# Side-chain recognition between a minibinder and a DUF4258 protein

The target is a DUF4258 domain-containing protein from Rhizobiaceae.

Target sequence: MSNVVDFGARESEQPKKMSRGEFQKLVRDFTINGKVQYTRHAKQDHPERKITTTMIRNCLLKGTVIIDPIIDIKGNWKADVHRHGAGQELTVPVAIIWEKHVLVISAM

Starting binder sequence: DYYLNGPGGEPLTPPAYFLQEMRDTRQEMDDYLANPDPEHNDDYLELFRDAYALDRDFFRRKRGDFSPEQRREFHFLIRELRRRLRRVRRLQ

Structure prediction before any mutation:
């Protein structure tokens, strides 16, 4: 119906539309399957927060996508995942590298 | 892109990356136990319990990808995580 991801005539092509729910499901599926990669500075952007990989994975697994996904300048679907817990709020901007993994861009 | 580098900068395979994440989680639990947060201990217990379950379930699904040595290390690490979980729970 209207929420179906369109894989059209090009089988490995990433979809041209992405809802928050679809993005969230992809992020959770990648996280469960250990397909998460980090930029070199993902945890270093806010070192005073002492954000750990465990906190980031928990956010990706149980968090909520809080903005409509957009295509970034590199051509990947991007959104922010948010979770409140452990006495703090965590927002994790991520990109989906289509059919490969989630790329964690930062954590704040 | 998917794999973290090992201590000498070499690319890690998915099982080696997974085991490194378990060692990191163990360290995070040890850091917490050295300086607990009683006000939010329930949240940290949930955080660490979720990480433990994720690691256990991943291994169950991907066991065939691990060498015998890697399987032995998994069993060692999962017990170490469980022991630390018990200690966090006792802080309740």
């Amino acid at each position: 119906m209207s929420n179906v991801v369109d894989f059209g005539a090009r089988e490995s092509e990433q979809p041209k539309k992405m809802s928050r729910g679809e993005f969230q499901k992809l992020v959770r599926d990648f996280t469960i399957n250990g397909k998460v990669q980090y930029t070199r500075h993902a945890k270093q952007d806010h070192p005073e927060r002492k954000i750990t990989t465990t906190m980031i994975r928990n956010c990706l697994l149980k968090g909520t996508v809080i903005i409509d996904p957009i295509i970034d300048i590199k051509g990947n679907w991007k959104a922010d995942v948010h979770r409140h817990g452990a006495g703090q709020e965590l927002t994790v901007p991520v990109a989906i590298i289509w059919e490969k993994h989630v790329l964690v861009i930062s954590a704040m | 892109d998917y794999y973290l580098n090992g201590p000498g900068g070499e690319p890690l395979t998915p099982p080696a990356y997974f085991l490194q994440e378990m060692r990191d989680t163990r360290q995070e639990m040890d850091d917490y136990l050295a300086n607990p947060d009683p006000e939010h201990n329930d949240d940290y217990l949930e955080l660490f319990r979720d990480a433990y379950a994720l690691d256990r379930d991943f291994f169950r699904r991907k066991r065939g990808d691990f060498s015998p040595e890697q399987r032995r290390e998994f069993h060692f690490l999962i017990r170490e995580l469980r022991r630390r979980l018990r200690r966090v729970r006792r802080l309740q």

All structures and changes in binding described here are computed predictions, and none has been checked by experiment.

## The second helix and the N-terminal loop

The first mutant, F48T, replaces a phenylalanine in the binder's second helix that only grazes target T54. The model expects binding to fall sharply, and finds no reliable docking arrangement. So slight a contact hardly explains the loss; the ring may instead support the binder's own fold.

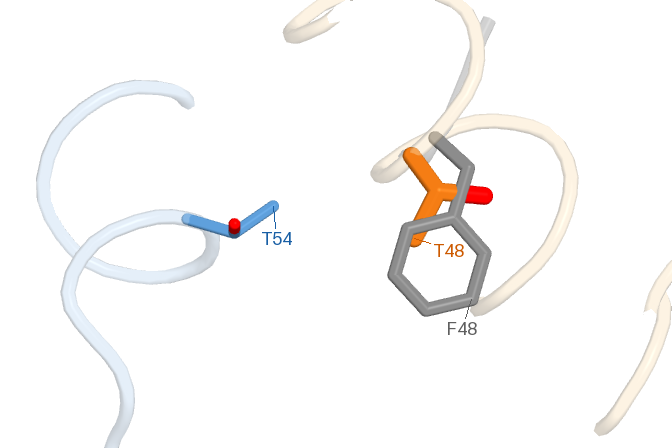
F48T beside target T54, with the old side chain in gray, the new one in orange and the target in blue. Each close-up shows one of several predicted models, with close polar atoms joined by dashes; only those that persist from model to model count as bonds in the text.

In the same helix, D50F replaces an aspartate that hydrogen-bonds to target N58 and forms a salt bridge with target K62. The binding outlook is likely negative. No dependable pose emerges, plausibly because phenylalanine can supply neither polar interaction.

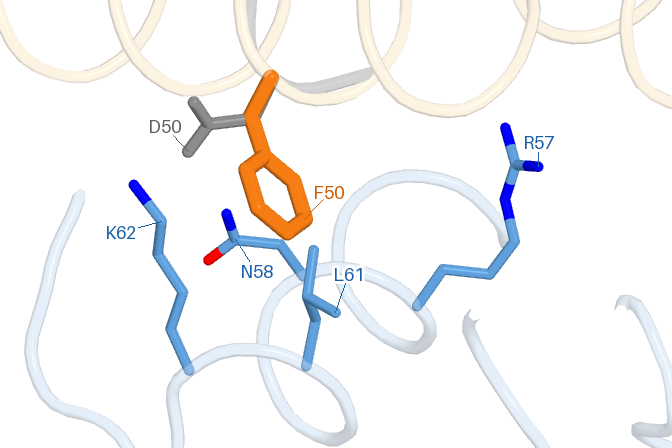
D50F overlaid on the earlier pose, near target R57, N58, L61 and K62.

Y3D and G8Y alter two positions in the binder's N-terminal loop, neither in steady contact with the target. With both, the modelled binder appears to bind more tightly. The pose shifts: Y8 rests against target T39 and binder Y2 reaches target I105, while binder E21 exchanges its salt bridge to target R57 for contact with target T53. The added loop packing may help, although neither mutation is tested alone. This mutant becomes the parent, the design on which further mutations are made.

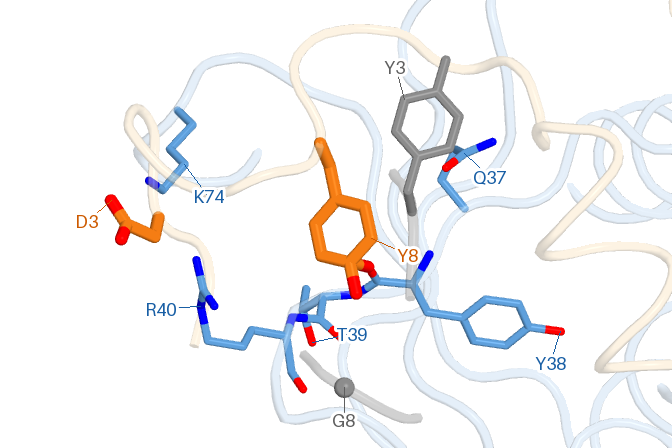
Y3D and G8Y in the new pose, near target Q37, Y38, T39, R40 and K74.

A51S adds a hydroxyl to a second-helix alanine that lightly brushes target T54 and R57. This mutant is expected to bind far less tightly than the parent. The binder adopts a different pose, with S51 against target K62. A polar group may be hard to accommodate where the methyl sat.

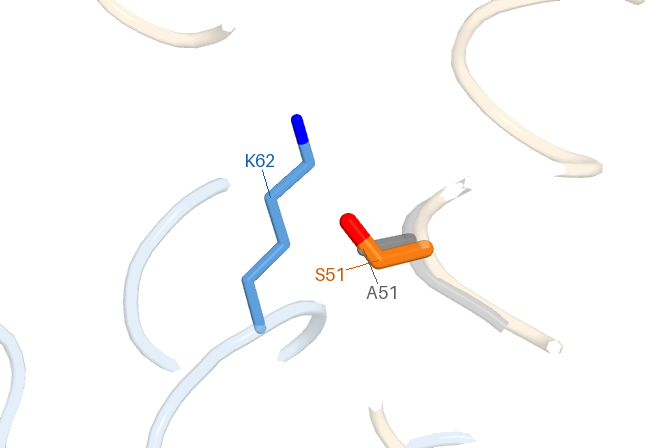
A51S in the new pose, with target K62.

E46T and L54K change two second-helix residues: E46 forms salt bridges with target K62 and R83, and L54 lies against target T31, I32 and R57. When both enter the parent, predicted binding is greatly weakened. The binder has no convincing placement. Losing an acid beside basic residues and adding a positive charge near target R57 could each contribute.

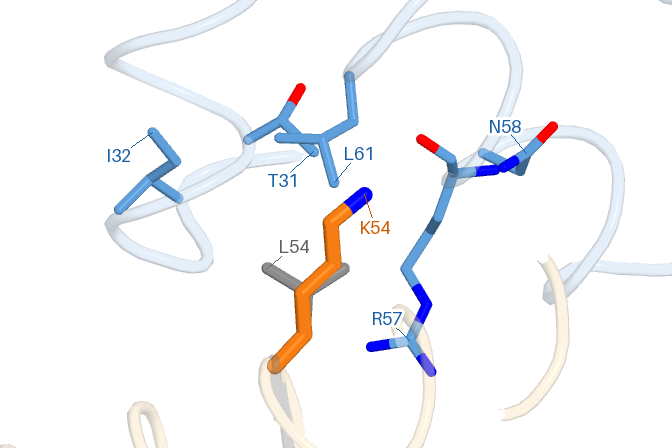
L54K overlaid on the parent's pose, near target T31, I32 and R57.

Back in the binder's loop, D1K and Y8E replace an aspartate that skims target I105 and the tyrosine resting on target T39. For this mutant, computed binding probably deteriorates. The pose shifts, and neither new residue holds a steady contact. Lost aromatic packing is a reasonable explanation, but cannot be separated from the charge reversal at position 1.

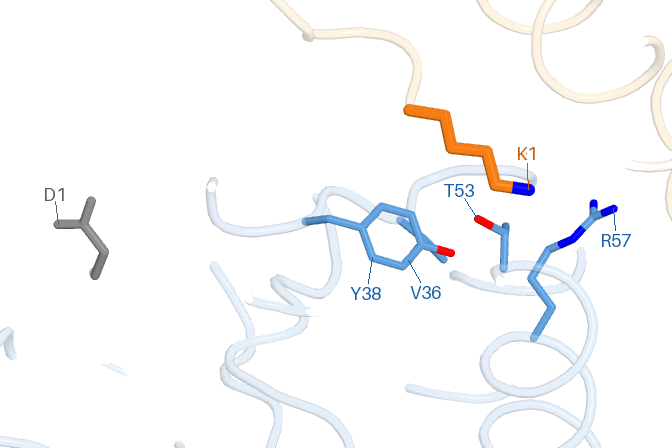
D1K in the new pose, with target V36, Y38, T53 and R57.

## The first helix and its neighbours

E21D shortens a first-helix glutamate touching target T53, while L54I reshapes the leucine against target T31, I32 and R57. For this pair, the model expects binding to fall steeply. It cannot place the binder with confidence. Both mutations conserve chemical character, which suggests that reach, branching or helix stability matters at one or both sites.

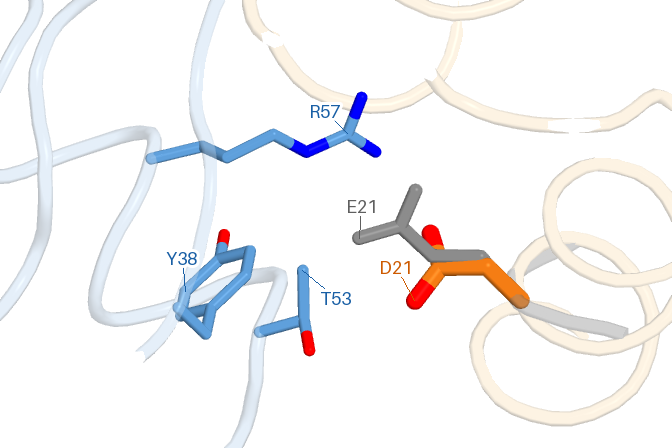
E21D overlaid on the parent's pose, near target Y38, T53 and R57.

F18H replaces a first-helix phenylalanine with no lasting target contact. The predicted binding outlook is strongly positive. H18 sits against target G34 and hydrogen-bonds to its backbone. As the pose shifts, binder P14 and Y17 also close onto that glycine, and binder Y2 bonds to target D72. Glycine leaves its backbone accessible, and histidine seems to suit it by combining a flat ring with polar nitrogens. The mutation is carried forward.

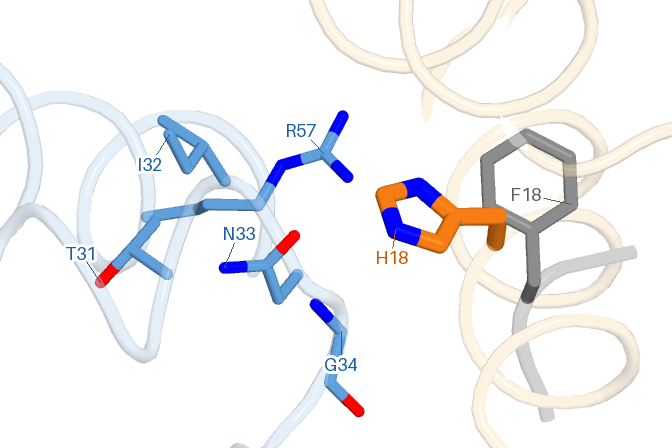
F18H in the new pose, near target T31, I32, N33, G34 and R57.

D3Q and P11L alter loop residues at the margin of the interface, D3 near target T39 and R40, and P11 near target Q37. With these, the modelled binder appears to bind much less tightly. Q3 gains packing and a backbone hydrogen bond with target R40, but L11 finds no partner. Binder P14 leaves target G34, and binder Y17 leaves target Y38. Removing proline may loosen the approach to the first helix, though either mutation could be responsible.

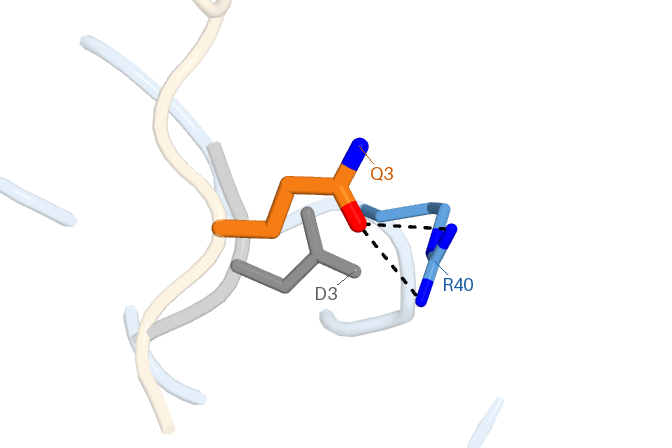
D3Q beside target R40.

E46N removes the binder acid paired with target K62 and R83, and R61L removes a second-helix arginine that hydrogen-bonds to target N33 and the backbone of target I32. The mutant is predicted to bind far less tightly than the parent. No trustworthy pose results. This is another large loss involving E46, which points toward its salt bridges without isolating them.

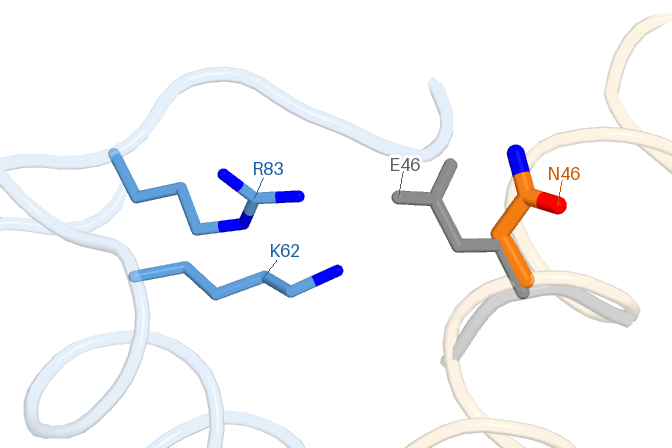
E46N overlaid on the parent's pose, with target K62 and R83.

Y17F and D43E change both helices. Binder Y17 lies against target G34, V36, Y38 and R57, hydrogen-bonding to that Y38, while binder D43 touches target A86 and bonds to its backbone. When both mutations enter the parent, predicted binding is improved. F17 keeps the same packing partners, so the hydroxyl looks dispensable. E43 bonds to the backbones of target A86 and G87, presumably through its longer reach. The credit cannot be divided, and both are carried forward.

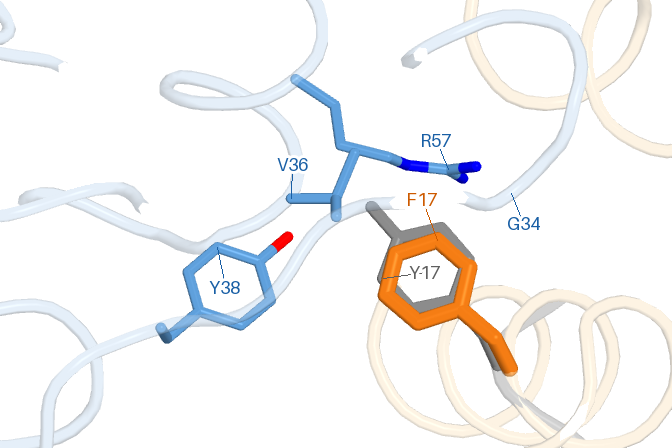
Y17F among target G34, V36, Y38 and R57.

## Charged positions along both helices

D50N neutralizes the binder aspartate that engages target N58 and K62. For this mutant, modelled binding probably weakens. N50 keeps the hydrogen bond to target N58, but both it and binder E46 lack the former salt bridges to target K62. Since the shape hardly changes, charge seems to be what matters, in agreement with D50F.

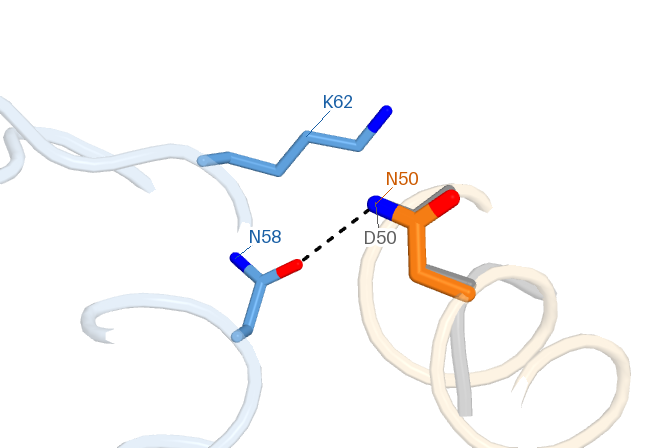
D50N with target N58 and K62.

E28K reverses the charge of a first-helix residue hydrogen-bonded to target T52 and T54, and R61K replaces the arginine bonded to target I32 and N33. Here the model expects binding to fall. K28 lies against target T52 and M55 without hydrogen bonds, K61 scarcely reaches its partners, and binder H18 loses target G34. The missing polar contacts may together explain the decline.

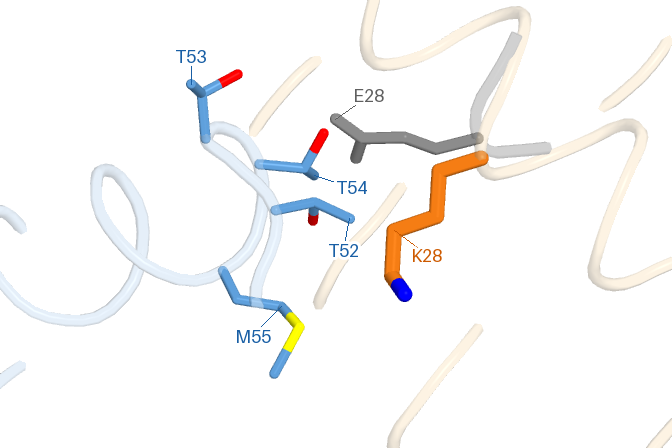
E28K near target T52, T53, T54 and M55.

F17Q removes the binder ring lying on target G34, V36, Y38 and R57, while E43M removes the carboxylate bonded to target A86 and G87. The computed binding outlook is strongly negative. Q17 only brushes target V36 and Q37, M43 rests on target Q88, and binder H18 again loses target G34. Disrupting two separate patches may account for the size of the loss.

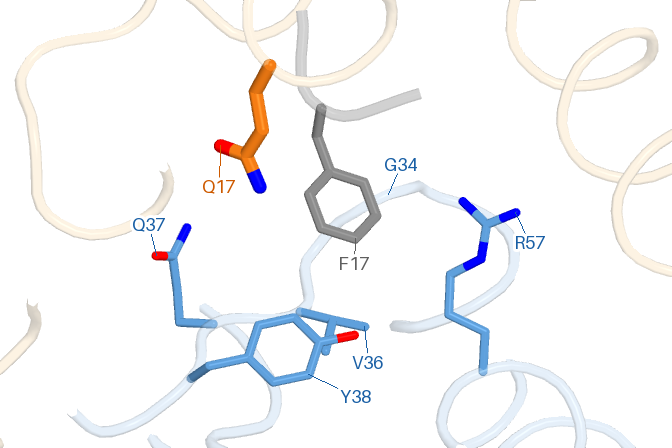
F17Q near target G34, V36, Q37, Y38 and R57.

## Along the target's strand and adjoining helices

G6P restricts a binder loop position whose backbone hydrogen-bonds to that of target R40. With proline, the modelled binder appears to bind about as tightly. The bond survives, and binder N5 gains hydrogen bonds to target T39, R40 and H41. These bring no evident benefit, for reasons the contacts do not reveal, and the parent keeps glycine.

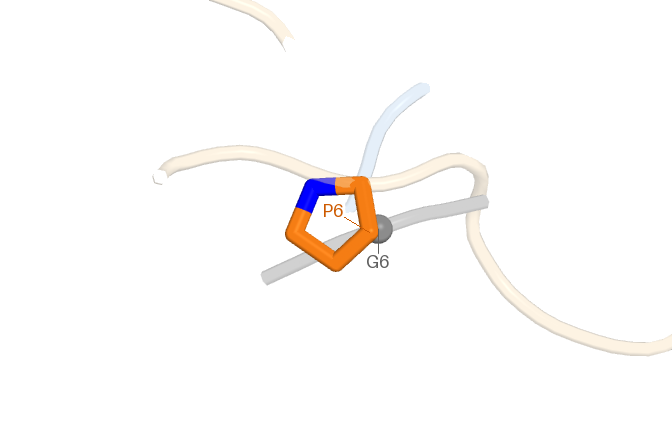
G6P, with no target residue close enough to be drawn.

F17N puts a small amide in place of the binder ring that covers target G34, V36, Y38 and R57. This mutant is expected to bind less tightly than the parent. N17 makes no steady contact, binder H18 loses target G34, and binder Y2 loses its bond to target N76. The ring probably both fills this surface and positions the neighbouring histidine.

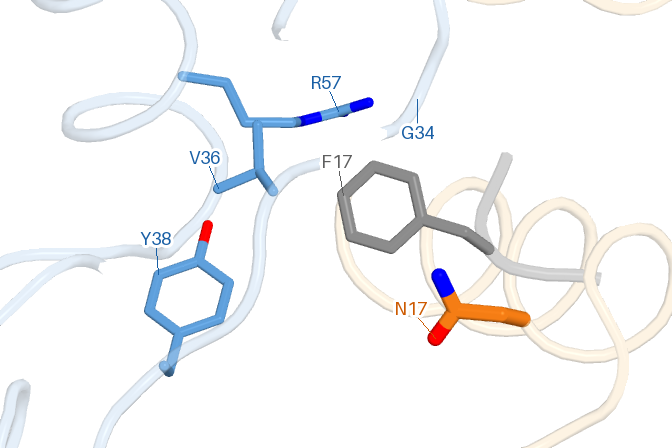
F17N among target G34, V36, Y38 and R57.

N5E adds a negative charge to a loop residue resting against target R40. When it enters the parent, predicted binding is essentially unchanged. E5 only grazes the arginine and forms no salt bridge. Binder G9 gains a bond to target Q37 while binder Y8 loses contact with target R40, changes that may cancel. The mutation is not kept.

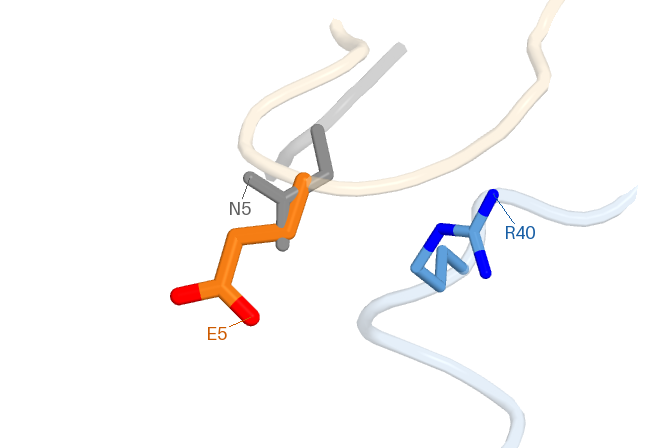
N5E beside target R40.

R61Q shortens and neutralizes the binder residue bonded to target I32 and N33. For this mutant, computed binding probably persists unchanged. Q61 holds no steady contact, so the arginine's bonds seem to contribute little. That shifts suspicion toward E46N and E28K in the earlier pairs, although those placed other residues at position 61. The parent retains arginine.

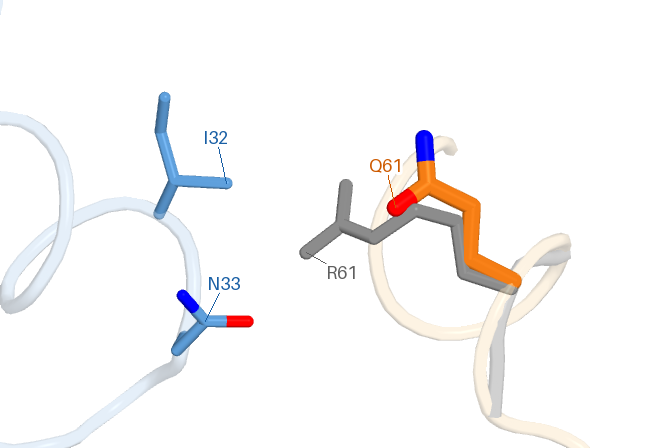
R61Q near target I32 and N33.

L47H replaces a second-helix leucine nestled against target T54, M55 and N58. The model expects binding to drop. H47 hydrogen-bonds to target N58 and touches target T54, M55 and A86. However, binder E43, E46 and D50 lose their polar links to target A86, R83 and N58, respectively. Histidine apparently disturbs a network that leucine leaves intact.

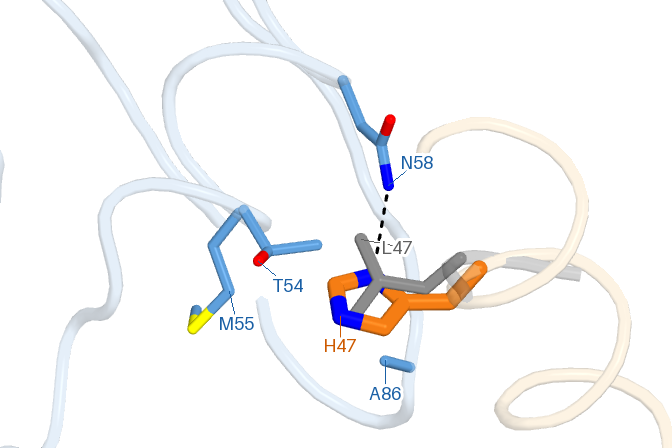
L47H among target T54, M55, N58 and A86.

## The interface as a whole

The best design carries Y3D, G8Y, Y17F, F18H and D43E, and is predicted to bind far better than the starting binder.

Final binder sequence: DYDLNGPYGEPLTPPAFHLQEMRDTRQEMDDYLANPDPEHNDEYLELFRDAYALDRDFFRRKRGDFSPEQRREFHFLIRELRRRLRRVRRLQ

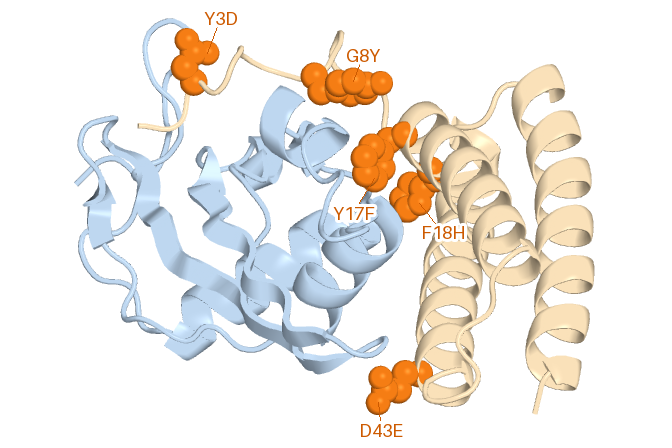
The final complex, with the target pale blue, the binder pale orange and side chains that differ from the start as orange spheres.

In the binder's first helix, the predictions favor an aromatic ring at 17 against target V36, Y38 and R57, beside a histidine at 18 that bonds to the backbone of target G34. In the second, they favor leucine at 47 and a negative charge at 50 facing target K62. Paired mutations give less direct support for glutamates at binder 28, 43 and 46, which meet target threonines, loop backbone and basic residues, respectively, and for tyrosine at 8 and leucine at 54.

Binder positions 5, 6 and 61 each tolerate a substitution. The predictions disfavor amides at 17, loss of the acid at 50, and polar replacements for binder L47, F48 or A51, even though the last two hardly touch the target. They also caution against adding a hydrogen bond at the expense of the contacts around it.